Interviewer: The target is the Hypervirulence associated protein TUDOR domain-containing protein from Fusarium.

Target sequence: MSSDEATNNFVFSNDEDRPHVDRADTIPPFFVGDKVKVLLSDGSTEGPYLVASVIPPDRCTLCHPGNHKKAKDGAVIEMAVLEAA

Starting nanobody, numbered sequentially: QVQLQESGGGLVQAGSSLRLACAATGSVSNIAIMGWYRQAPGKQRGMVAIINSGGSTKYADSVKGRFTISRDNAKNTVYLQMNSLKPEDTATYYCHALVFDEDGEYYYFYNYWGQGTQVTVSS

In silico complex, binder last:
């Protein structure tokens, strides 16, 4: 476990103006650094993850919050399957 | 590798407007987010407004409806239009850029800050 913080000093702000996510809203809801869970087909969730890169309008990649390692081998994820964590 | 230069601060009366600008130079192609944070004496630095490369914005609740962030991608410059200023808006305002990069199995996020510009709102 390296203590060399090659991880960046990025600043995420909690966006407290979204108290719930309405799935009928098609506006991309997530910014780089947002904490999310993946909604699985069986109704369970997986996470938490951070949104890493955003691919407009509605896709992204994910990373692990602690070390920013690529989650899911860098797979591109549709934001429709994500919820705020 | 990214340099940020703020301008537009000053001393104004309550109810007035100011427009801040922040020009980014250097390795600007990978800037994922730009925005404004502020810090008043004795307070922690807090987000005011951010804008991503696609133009989506977020605001602190205390400034919604009064402040507007915008960007000029050709100039790599973001602006903060601050209307209906209140004494509690008094702070040093800092430009921030989040640069995203990728190498191997990891993502990298780099934070760059300007030196700050003072906004003072008198009653």

All structures here, and all verdicts on whether a swap helps binding, are computed rather than measured.

What happens with A32I, S56N, E102Y and Y110T?

Designer: The calculation favors this variant, making it the best design so far. In CDR1, I32 packs against target V32, which alanine only grazed. In CDR2, N56 keeps serine's contact with target F31. In CDR3, Y102 gives up glutamate's salt bridge to target K70, while position 110 stays off the target. The pose shifts and binder F100 loosens from target A52, so no single swap can take the credit.

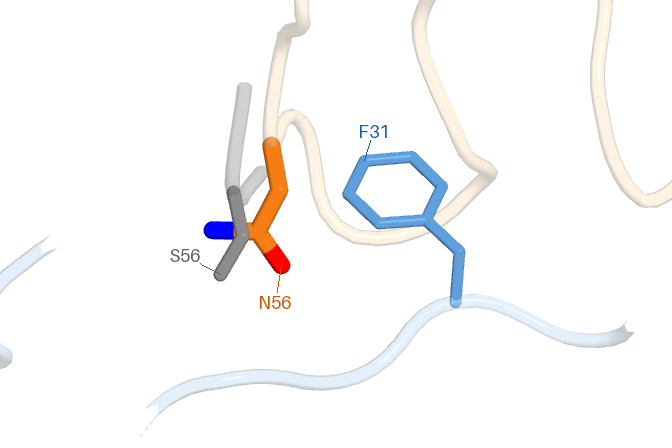
S56N beside target F31, with the old side chain gray, the new orange and the target blue. The close-ups each come from a single predicted structure, whose polar contacts are dashed; the text follows the consensus of the predictions, so the two can differ.

Interviewer: From there, what about F100M, E105A, Y107Q and F109L, all in CDR3?

Designer: They are strongly disfavored, and no reliable pose emerges. F100 hardly touched the target, but E105 paired with target K69 and K70, and the rings of Y107 and F109 both lay against target A52. Losing charge pairing and aromatic packing together probably costs too much.

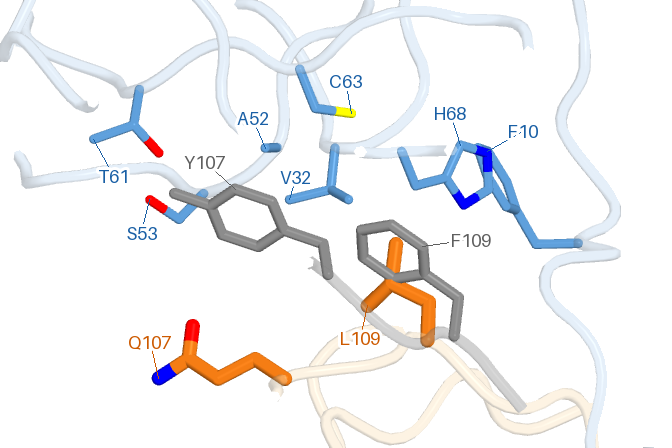
Y107Q and F109L, overlaid on the earlier pose, near target F10, V32, A52, T61 and H68.

Interviewer: And I33R with Y107H?

Designer: The calculation strongly disfavors the pair and cannot place it confidently. Arginine puts a charge where CDR1's I33 touched target F12. Histidine is shorter than Y107, which packed against target A52, C63 and K70 and hydrogen-bonded to T61. Either could be responsible.

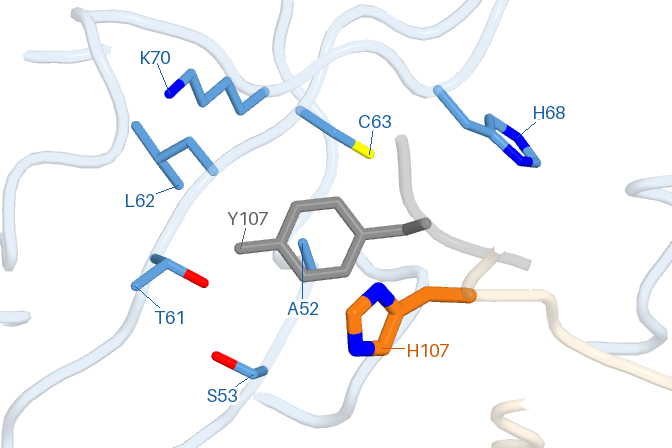
Y107H on the earlier pose, among target A52, T61, C63, H68 and K70.

Interviewer: How do N56D, G104P, N111G and Y112F fare?

Designer: They are heavily disfavored, with the pose uncertain. G104 made a backbone hydrogen bond to target K70, and rigid proline may distort that stretch of CDR3. But N56D also adds charge beside target F31, and N111G removes a side chain bonded to target N9's backbone. Y112 had no lasting contact.

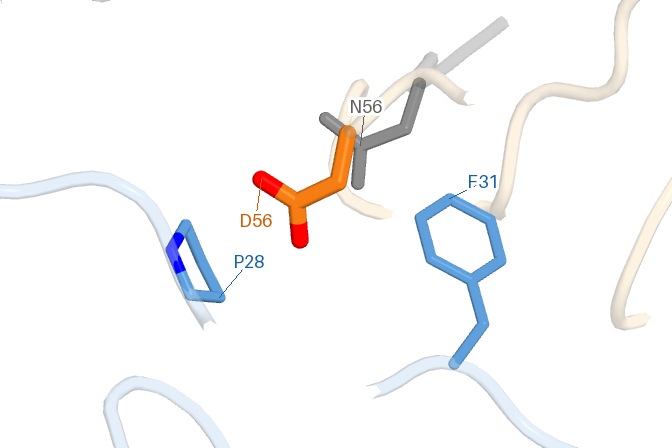
N56D with target P28 and F31.

Interviewer: What does Y107V do alone?

Designer: This single swap is strongly disfavored, leaving no dependable pose. Valine is hydrophobic but short and has no hydroxyl. I infer that the site needs tyrosine's reach across target A52, C63 and K70, its hydrogen bond to T61, or both.

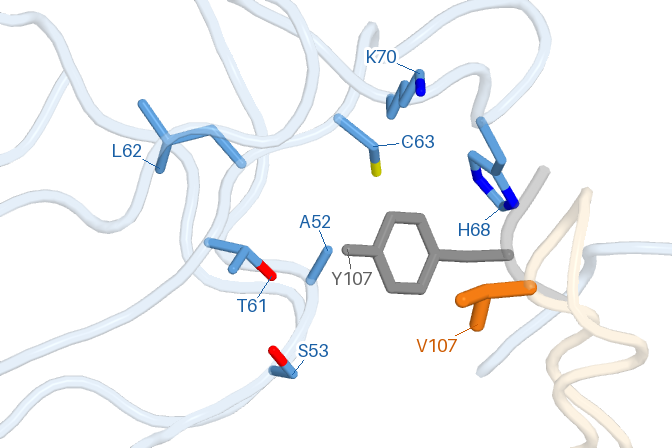
Y107V superimposed on the earlier pose, with target A52, T61, C63 and K70.

Interviewer: What about I32L, F100M, Y107W and F109L?

Designer: The calculation strongly disfavors them and finds no convincing placement. Tryptophan is aromatic but bulkier than Y107, and may not reproduce its bond to target T61. Positions 32 and 109 both change shape against target V32, and position 100 changes too, so tryptophan's share is unknown.

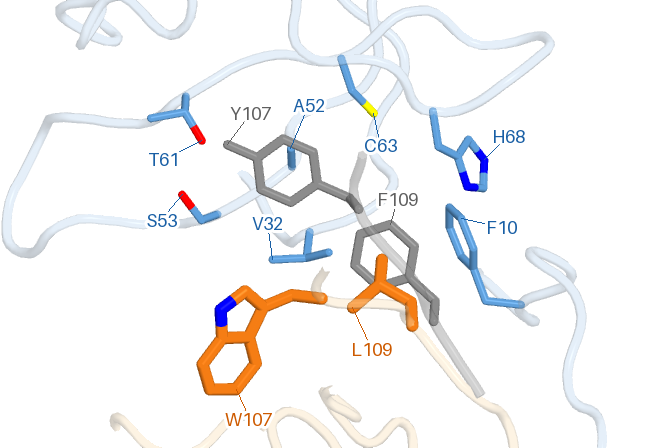
Y107W and F109L on the earlier pose, near target F10, V32, A52, T61 and H68.

Interviewer: Suppose we take I32M and Y106W?

Designer: That variant is sharply disfavored, with no trustworthy pose. I32 rested on target V32, and Y106 on target N67 and K69. Both swaps look chemically mild, and the contacts don't explain so large a drop.

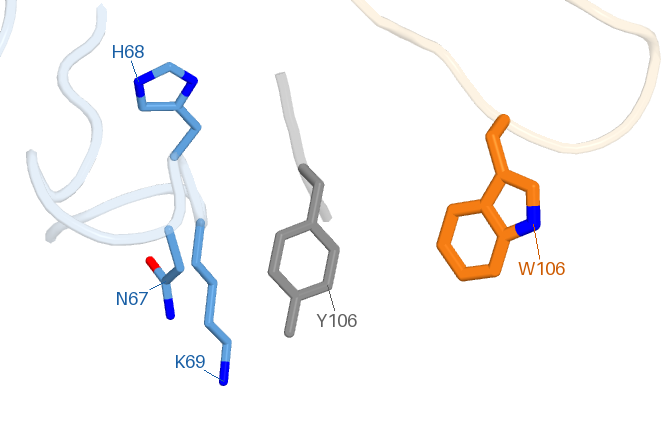
Y106W laid onto the earlier pose beside target N67, H68 and K69.

Interviewer: And G104E with Y112D?

Designer: Both together are strongly disfavored, and the placement is unclear. Glutamate near target K70 might seem attractive, but G104 bonded to it through the backbone, perhaps in a shape that suits glycine. Y112 made no stable contact, though replacing it could still disturb the loop.

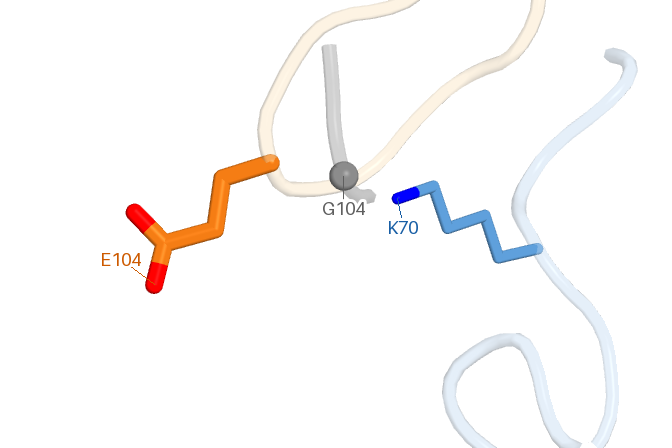
G104E next to target K70.

Interviewer: What comes of K58Y, Y102R, F109L and T110I?

Designer: The calculation disfavors them by a wide margin, without settling on a pose. K58Y removes CDR2's salt bridge to target D34, Y102R puts positive charge near target K70, and F109L removes a ring touching target F10, V32, A52 and H68. Any could contribute. T110 sat clear of the target.

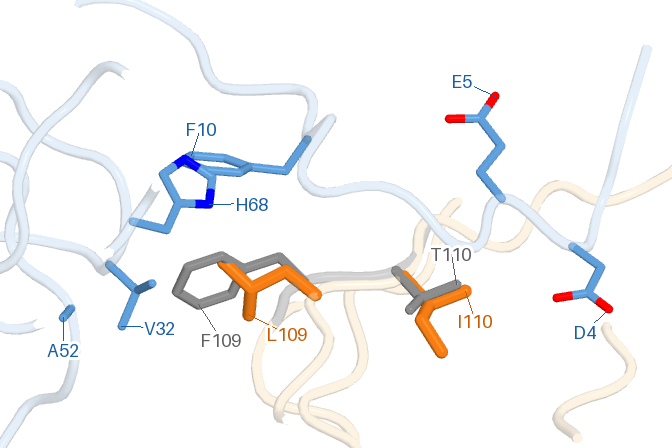
F109L and T110I on the earlier pose, with target D4, E5, F10, V32, A52 and H68.

Interviewer: How about K58R by itself?

Designer: It is strongly favored and becomes the best design so far. Arginine keeps lysine's packing against target F31 and salt bridge to D34, and adds a hydrogen bond to the backbone of P29. Binder N56 now touches target P29 too. Arginine's broad guanidinium group can serve several partners at once, which likely explains the predicted gain.

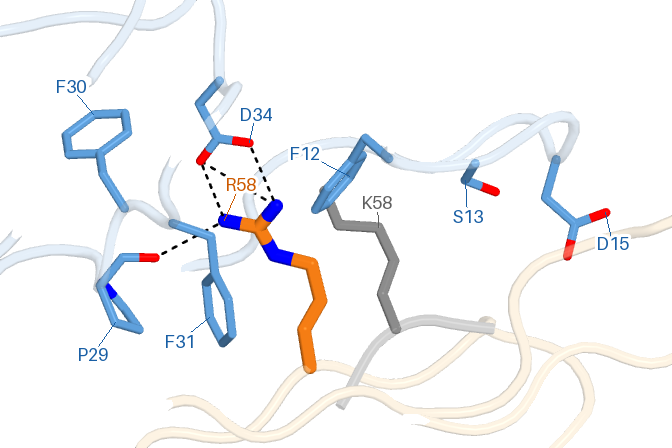
K58R among target P29, F30, F31 and D34.

Interviewer: Building on that, I32A and F100L?

Designer: The calculation favors the pair, so both carry forward. Position 32 returns to alanine and still touches target V32. F100 had no sustained contact, whereas L100 nestles against target V32, A52 and S53. As the pose shifts, binder I33 and L98 reach target V32, F109 trades target F10 and A52 for C63, and N111 leaves target V11. Smaller side chains may allow a closer fit, though neither swap is tested alone.

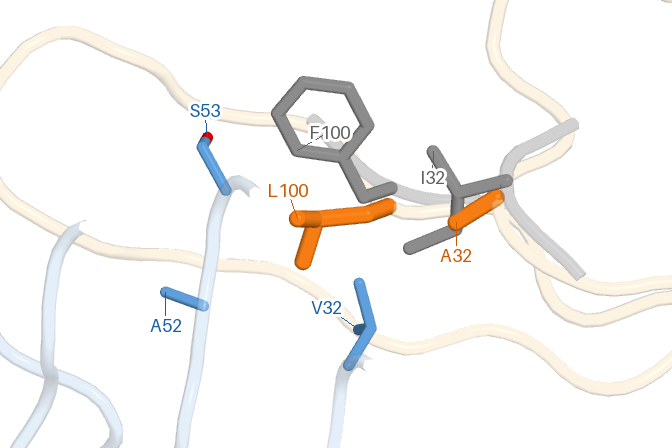
F100L and I32A by target V32, A52 and S53, with the old binder laid onto the new pose.

Interviewer: What about Y59K and F109Y?

Designer: The calculation is indifferent, so neither is kept. Position 59, in CDR2, stays off the target. Y109 gains packing and a hydrogen bond to target A52's backbone while leaving C63. However, the pose moves and binder I33, L98 and L100 lose target V32, so gains and losses may cancel.

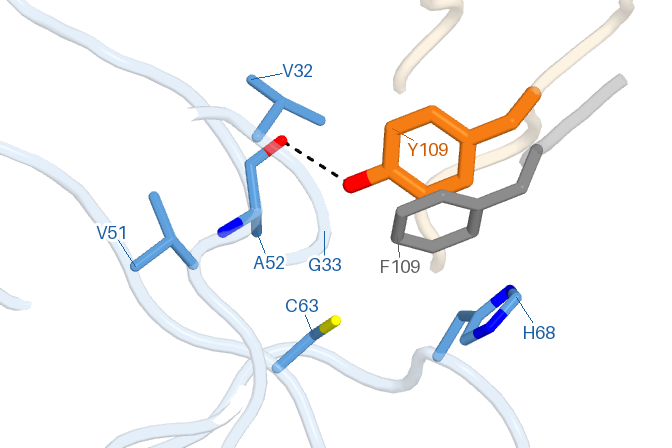
F109Y with target V32, A52, C63 and H68.

Interviewer: And A32D alone?

Designer: It comes out about even and is not adopted. Aspartate only brushes target V32, and binder L100 loses that contact, while F109 regains target A52. Position 32 apparently tolerates a charge without benefiting.

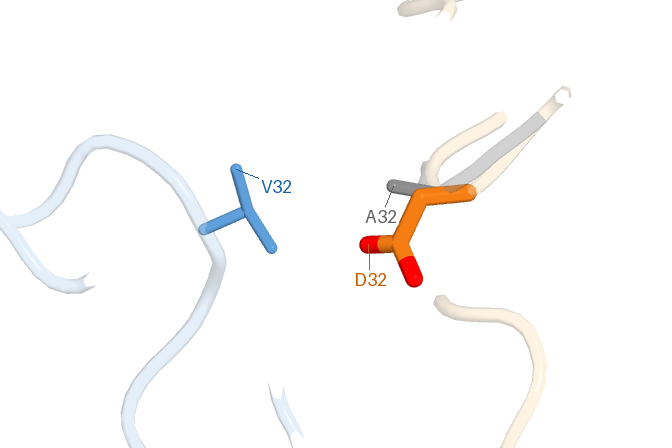
A32D beside target V32.

Interviewer: What happens with I33V and F109V?

Designer: They are neither favored nor disfavored, so the best design so far stands. In a shifted pose, V33 keeps target F31 and exchanges V32 for F12, and binder A32 also leaves target V32. V109 touches target F10 instead of V32, C63 and H68. A ring at 109 therefore seems dispensable, at least in this pairing.

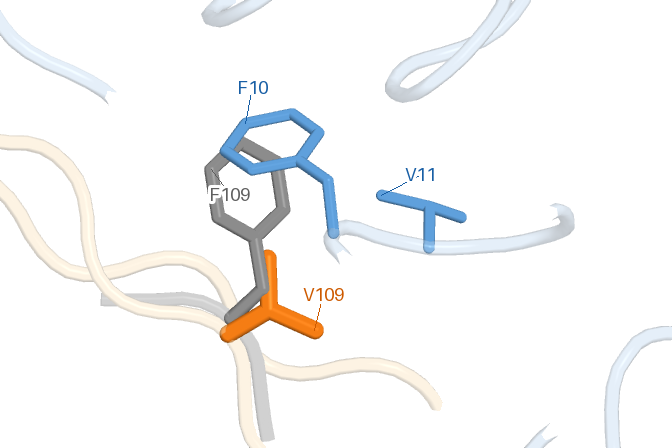
F109V near target F10 and V11, with the old binder overlaid on the new pose.

Interviewer: And I33V with Y107S?

Designer: This pair is strongly disfavored. V33 still touches target F31. S107 keeps backbone bonding to target H68 but loses tyrosine's packing and its hydrogen bond to T61. The pose shifts, separating binder L100 from target A52 and G104 from target K70. Since I33V was tolerated alongside F109V, serine is the likelier cause.

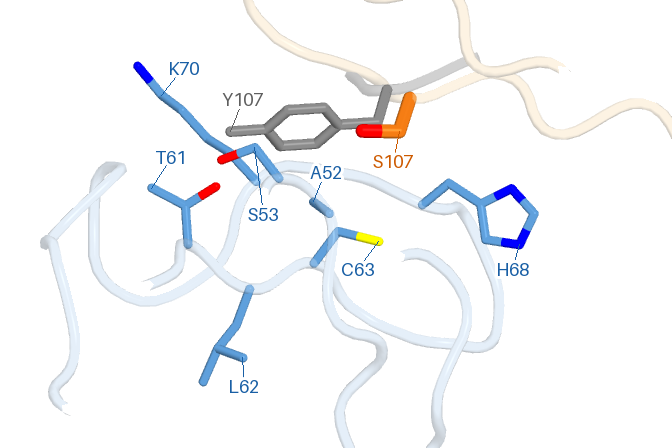
Y107S among target A52, T61, C63, H68 and K70.

Interviewer: What does I50W do?

Designer: The calculation strongly disfavors it and yields no credible pose. I50, in CDR2, packs against target F31 alongside binder I33, N52, N56 and R58. Tryptophan probably overfills that space.

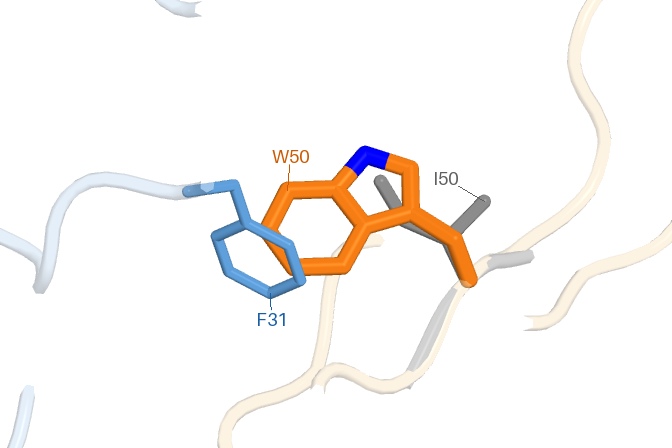
I50W on the earlier pose, beside target F31.

Interviewer: How about I50L, L98I, Y106G and Y107H?

Designer: They too are heavily disfavored, with no firm placement. The first two alter branching against target F31 and V32 respectively. Y106G removes packing on target N67 and K69, and Y107H shortens the ring that reached target T61. Their effects cannot be separated.

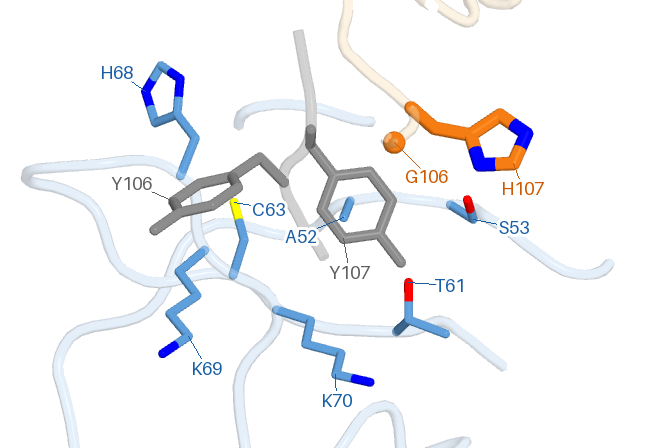
Y107H and Y106G on the earlier pose, near target A52, T61, C63, H68, K69 and K70.

Interviewer: Which design is best overall?

Designer: The one carrying S56N, K58R, F100L, E102Y and Y110T, with position 32 back at alanine. The calculation strongly favors it over the start, and its predicted interface is confident.

Final sequence: QVQLQESGGGLVQAGSSLRLACAATGSVSNIAIMGWYRQAPGKQRGMVAIINSGGNTRYADSVKGRFTISRDNAKNTVYLQMNSLKPEDTATYYCHALVLDYDGEYYYFTNYWGQGTQVTVSS

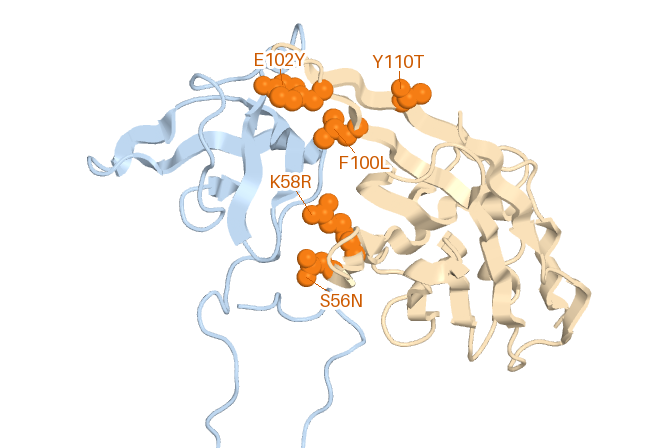
The final complex, target pale blue and binder pale orange, with side chains that differ from the start as orange spheres.

Interviewer: So what does this target want from a binder?

Designer: The predictions favor surrounding target F31 with the binder's I33, I50, N52, N56 and R58. Arginine at 58 is the clearest gain, reaching both target D34 and P29's backbone. Around target V32, they favor moderately sized hydrophobic side chains, such as L98 and L100.

In CDR3, they favor tyrosine at 107, packed against target A52, C63 and K70 and hydrogen-bonded to T61. Every variant replacing it is strongly disfavored. Binder G104, E105 and Y106 line target residues 67 to 70, supplying backbone bonds, a negative charge for the lysines and an aromatic face. They seem worth keeping, though none is changed alone.

Binder positions 32 and 109 allow some variety. The predictions argue against bulk at 50, against shrinking Y107, and against assuming that a new hydrogen bond helps when nearby packing is lost.